Target, the bacterial RNA polymerase sigma-24 subunit RpoE (ECF subfamily): MSENEKTVDQEIIRFYKVGDQERALKLFTNQYQTKLYSLAYRMLGNHDDAMDALQEILLQVHRSLRNFKGQSSLYTWVYRLSSNVCFNFRKKRSRTSNQIEWEESLQAVMLPIERPNEDPDKMCESKYNQFLVQQAILKLPETQRALLILHDLEGIPVPEVASILNINTNAAKSRIHRGRAALRNIISKGFVVKGMEGVGVFSAEDSNKIM

Starting design, a 73-residue minibinder: SARRRRFAKLSSREKREELQELFFRFFLRSNSFNHDFGIASGNGNIDRMRQLSEDFREAREDFLDELRDLLEA

The binder lays its second helix across a largely helical site. Target residues R180, L183 and R184 lie at one end, V133 and the D152–E154 stretch in the middle, and Y37, S38, Y41 and R42 toward the other end. All structures and binding effects here are computed rather than measured, and may be mistaken. Each mutant is compared with the baseline, the best design so far, and mutations always refer to the binder.

Is complex formation predicted to be favoured or disfavoured by E21Q+R60F? Disfavoured. In the baseline, binder E21 forms salt bridges with target R180 and R184, while R60, on helix 3, rests against target M211. The mutant cannot be placed reliably on the target. Losing the negative charge at position 21 is a plausible cause, though R60F may contribute.

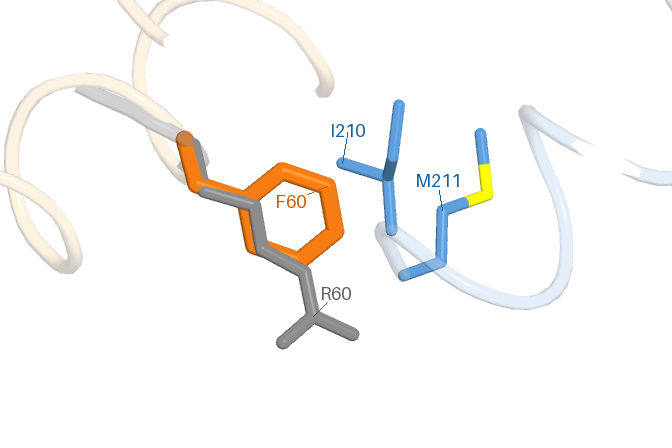
R60F is overlaid on the baseline pose, with the old side chain in gray, the new one in orange and target I210 and M211 in blue. Dashes in these pictures mark polar contacts in a single prediction; the text goes by what most predictions agree on, which may be fewer bonds.

How would you categorise F27Q+R60Q: predicted to enhance affinity, reduce it or leave it alone? Reduce it. Binder F27 lies against target N129, V133 and F202, and the mutant has no dependable binding geometry. A polar glutamine probably suits this mostly nonpolar patch poorly, but its effect is not separated from that of R60Q.

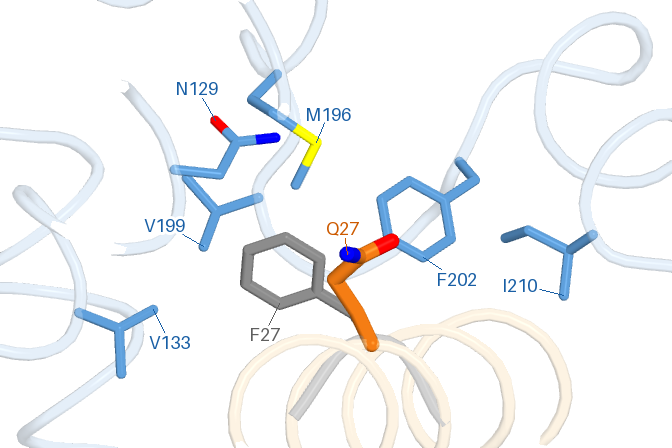
F27Q is overlaid on the baseline pose beside target N129, V133 and F202.

Is modelled binding preserved, improved or reduced following F27V+F56D? Reduced. Valine is nonpolar but may be too short to reach the patch that binder F27 covers. F56 only grazes target I210, so an aspartate there might instead disturb the binder's own fold. With the mutant's placement uncertain, both ideas remain inferences.

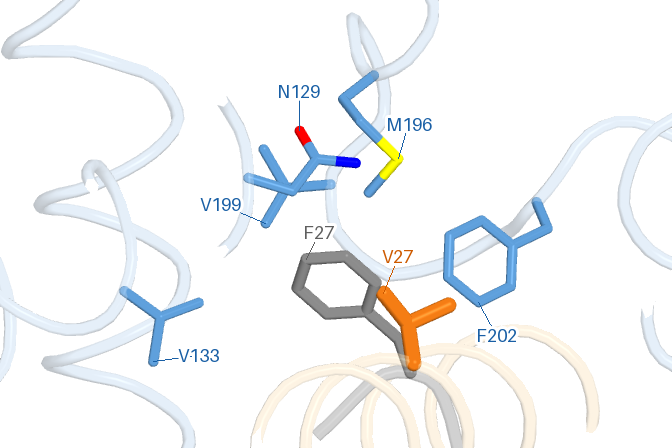
F27V is overlaid on the baseline pose near target V133, V199 and F202.

Suppose E21H were introduced into the binder: what would happen to its predicted binding? It would probably weaken. Histidine is mostly uncharged and cannot replace glutamate's salt bridges to target R180 and R184, and no convincing complex emerges. This single mutation shows that position 21 matters, most likely through its charge.

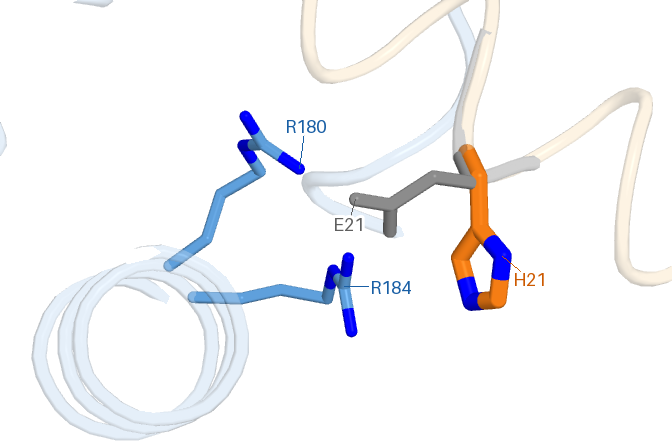
E21H is overlaid on the baseline pose beside target R180 and R184.

After L28W+D36Y+I39V, is the binder expected to attach better than before? No, less well. In the baseline, binder L28 nestles against target D152 and L183, binder D36 bonds with target S38 and R42, and binder I39 meets target Y37. Tryptophan may crowd its site, tyrosine gives up a salt bridge, and valine has less reach. The mutant settles into no clear position, and the blame cannot be divided.

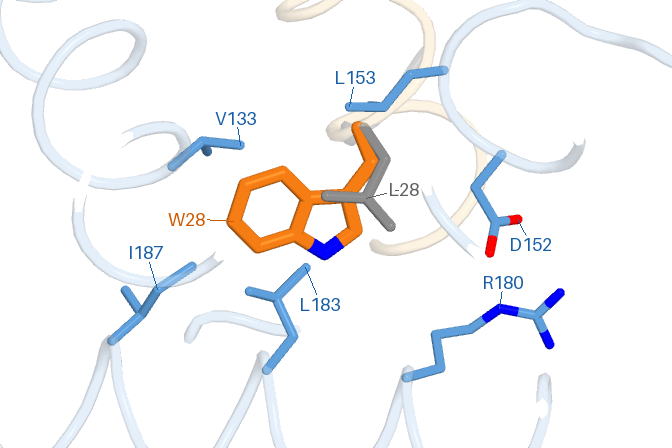
L28W is overlaid on the baseline pose among target D152, L153 and L183.

Does F24Y+F26L+F27L compromise predicted binding? Yes, it does. Binder F24 lies against target R180, L183 and R184, where an added hydroxyl may be hard to bury. F27L removes a ring from the interface, whereas F26 has no lasting target contact to lose. The mutant's modelled complex is too uncertain to tell these effects apart.

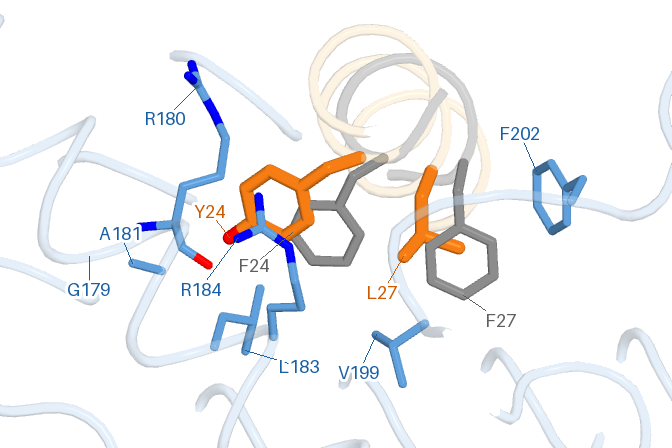
F24Y and F27L are overlaid on the baseline pose near target R180, L183, R184 and F202.

Does the computation favour or disfavour complex formation with F23L+F27Y+N31E? It disfavours it. Binder F23 touches target F202 and S207, and binder N31 hydrogen-bonds to the backbone of target N129 beside Q130 and V133. Glutamate cannot donate a hydrogen bond as asparagine can, and tyrosine makes position 27 more polar. Either could hurt, but there is no trustworthy structure to check. The starting design remains the baseline.

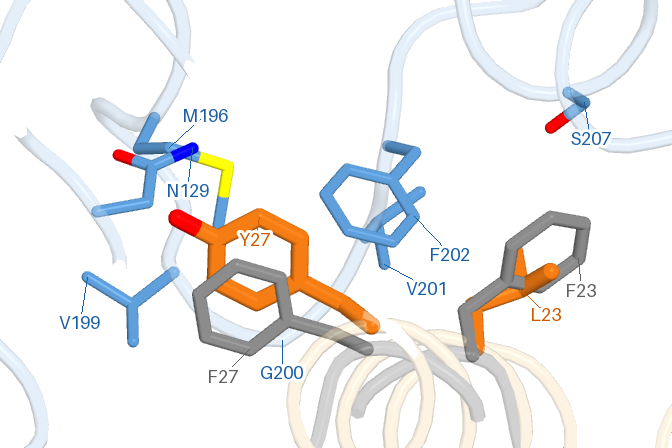
F23L and F27Y are overlaid on the baseline pose near target N129, F202 and S207.

Is H35F predicted to be affinity-enhancing, affinity-reducing or affinity-neutral? Affinity-enhancing, by a large margin. Binder H35, on helix 2, sits against target Y41, R42 and Q130 and hydrogen-bonds to R42. Phenylalanine gives up that bond, keeps those neighbours and adds target S38, suggesting that this spot prefers a larger, nonpolar ring. Elsewhere, binder R29 reaches target L153 and G155, while some contacts lapse, including binder R60 with target M211. This mutant becomes the baseline.

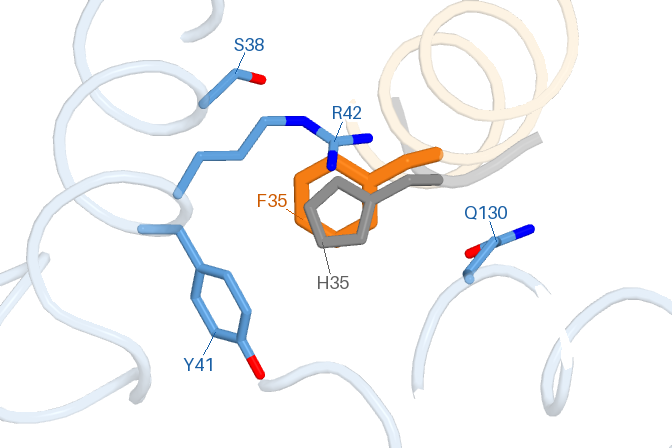
H35F is shown with target S38, Y41, R42 and Q130.

Following G42S+R48A, is computed binding preserved, improved or reduced? Improved. Binder R48, on helix 3, presses a positive charge against target K35; alanine removes it and just brushes target N30 and T34. Serine at binder position 42 meets target E114 more fully than glycine does. The binder shifts, bringing its N43 onto target L111 and its N45 into a hydrogen bond with the backbone of target N30. Less repulsion and closer contact may both help, and both mutations are carried forward.

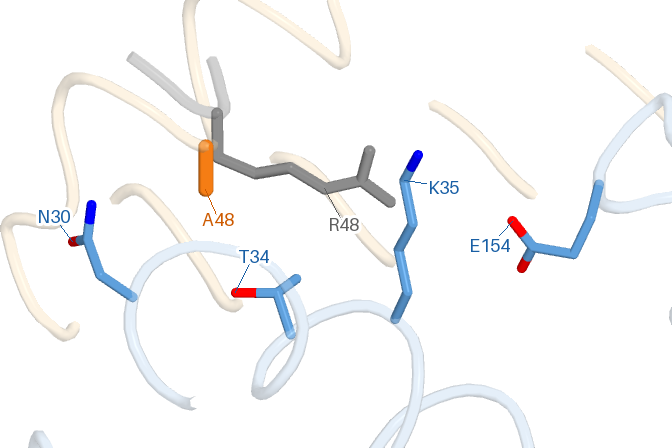
R48A is shown with target N30, T34 and K35.

If S32E were introduced, what would be expected of binding? It would probably weaken sharply. Binder S32, on helix 2, hydrogen-bonds to the backbone of target L153. Glutamate still touches L153 but loses the bond and brings a negative charge close to target E154. The binder shifts and loses contact with target L111 and P116. Extra bulk and repulsion are the likely causes, and S32 stays.

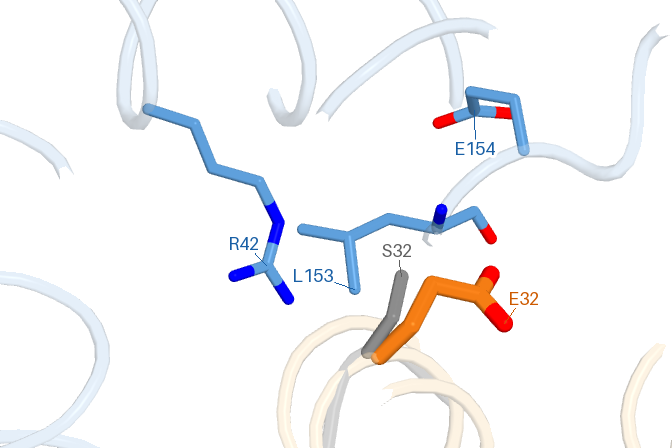
S32E is shown with target R42, L153 and E154.

Would you say the binder is predicted to attach better after R60Q+L64E? No, about as before. Neither helix 3 position holds a steady target contact in this baseline or in the mutant, which may explain the tolerance. Binder D36 gains a salt bridge to target R42, and binder Q51 a hydrogen bond to target S2, without evident benefit. The baseline is unchanged.

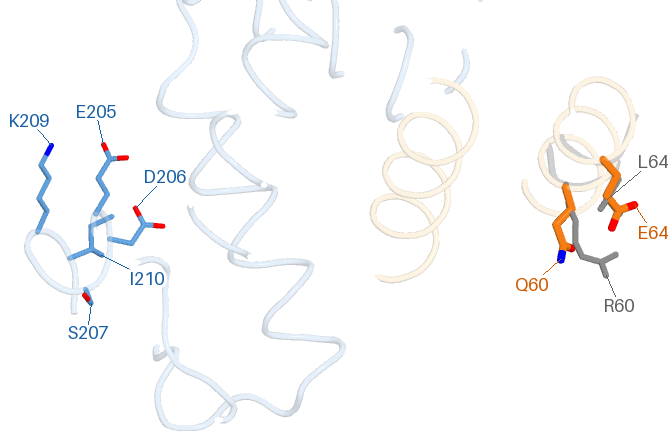
R60Q and L64E are shown with target E205, D206, K209 and I210.

Is modelled binding compromised by F26M+R29I+L67R? Yes. Binder R29 lies along target E154 and G155, whereas isoleucine only skims target D152. The binder moves, gaining some contacts but losing those with target L111, E114 and P116. The shorter reach at position 29 may be responsible, although positions 26 and 67, which lack steady target contacts, could act through the fold. None of these mutations is kept.

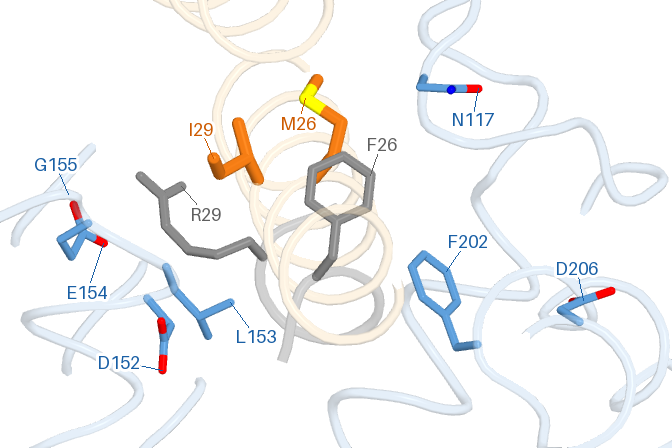
R29I and F26M are shown with target D152, E154, G155 and F202.

Is complex formation expected to be favoured or disfavoured by F23Q+Q51H? Neither; it is about the same. Binder F23 has no persistent contact in this baseline, and glutamine only grazes target S207 and I210. Binder position 51 trades a faint touch on target K35 for contact with target N4 and E5. Both positions seem peripheral, and the baseline stands.

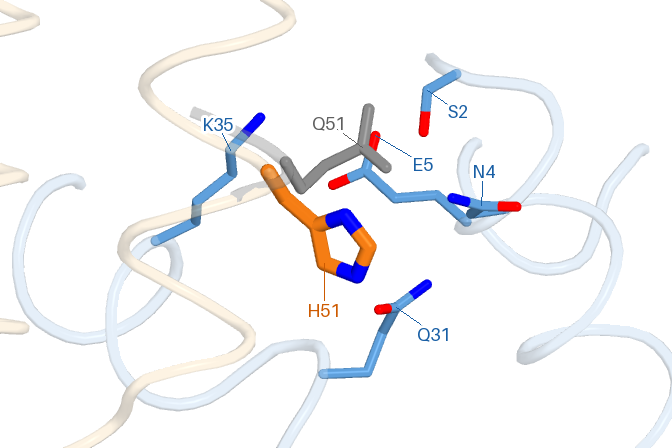
Q51H is shown with target N4, E5 and K35.

Which prediction fits A40S+F63N: higher, lower or unchanged affinity? Much lower. Binder A40 scarcely meets target T34, and F63 has no stable target contact, so the contacts do not explain why the mutant lacks a reliable placement. A polar residue replacing F63 might destabilise the binder's core, but A40S is not tested alone. Neither is kept.

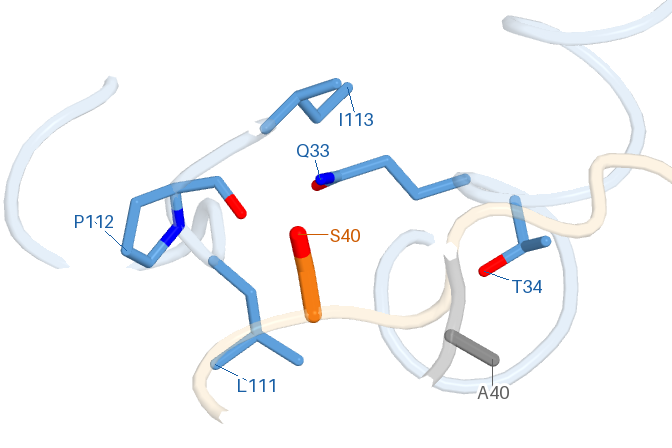
A40S is overlaid on the baseline pose near target T34, L111 and P112.

Does Q20E+S32G+D36Q preserve, improve or reduce predicted binding? It improves it. Binder D36 hydrogen-bonds to target S38 but sits near the like charge of target E154; neutral glutamine rests against both. Glycine at position 32 loses serine's bond to target L153, and E20 loses a backbone hydrogen bond to target R184, keeping only a light touch. As the binder shifts, its R29 forms a backbone-to-backbone hydrogen bond with target D152. Less repulsion and a closer approach may explain the gain, though no mutation can be credited alone. All three enter the baseline.

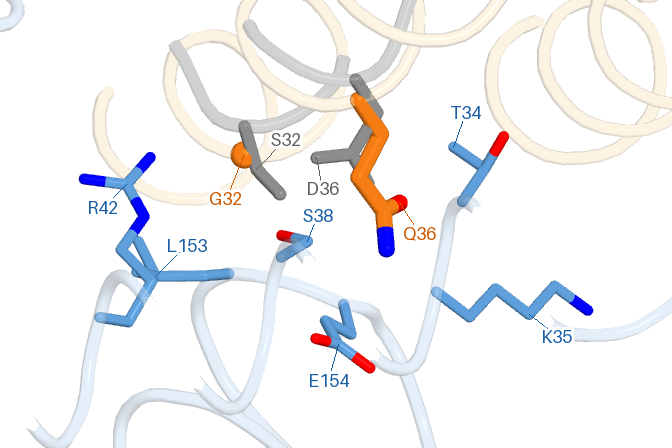
D36Q and S32G are shown with target S38, R42, L153 and E154.

Suppose the binder carried R29F+N31Y+G32I: what would happen to its computed binding? It would probably weaken greatly. Binder R29 bonds to the backbone of target D152 and L153, binder N31 now hydrogen-bonds to target R42, and binder G32 lightly touches target R42 and L153. Bulky replacements could break polar contacts and crowd this stretch, but the mutant yields no credible complex to confirm that. The baseline is retained.

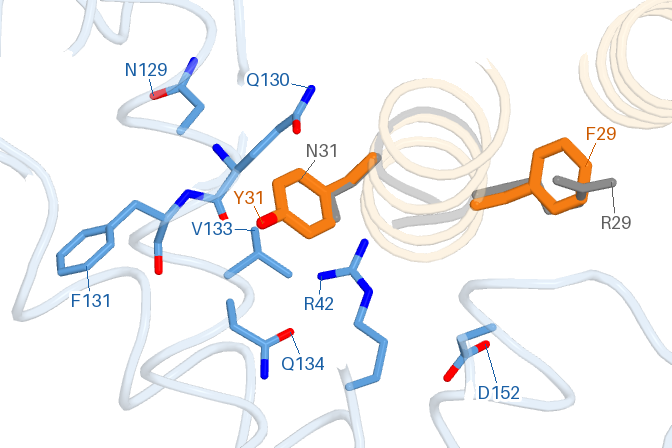
N31Y and R29F are overlaid on the baseline pose near target R42, V133 and D152.

The best design overall carries Q20E+S32G+H35F+D36Q+G42S+R48A. It has a confidently modelled interface and is predicted to bind far better than the start.

Its sequence: SARRRRFAKLSSREKREELEELFFRFFLRSNGFNFQFGIASSNGNIDAMRQLSEDFREAREDFLDELRDLLEA

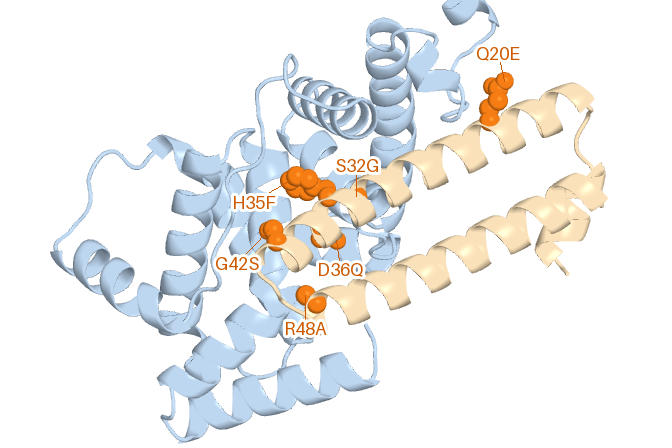
The final complex shows the target in pale blue and the binder in pale orange, with side chains that differ from the start as orange spheres.

The predictions favour a binder whose second helix carries most of the interface. They favour an acidic residue at position 21 facing target R180 and R184, and nonpolar F24, F27 and L28 over the surface around target V133, L183 and V201. The clearest single gain is phenylalanine at position 35, against target S38, Y41 and R42. Binder R29 and N31 supply hydrogen bonds, I39 covers target Y37, and S42, N43 and N45 extend the interface toward target E114, L111 and N30.

From combined mutations, the predictions also favour a small residue at binder position 32, a neutral one at 36 and a small, uncharged one at 48. They argue against placing negative charge beside target E154 or positive charge beside target K35, against crowding binder positions 28 to 32, and against assuming that a nonpolar residue away from the interface is free to change.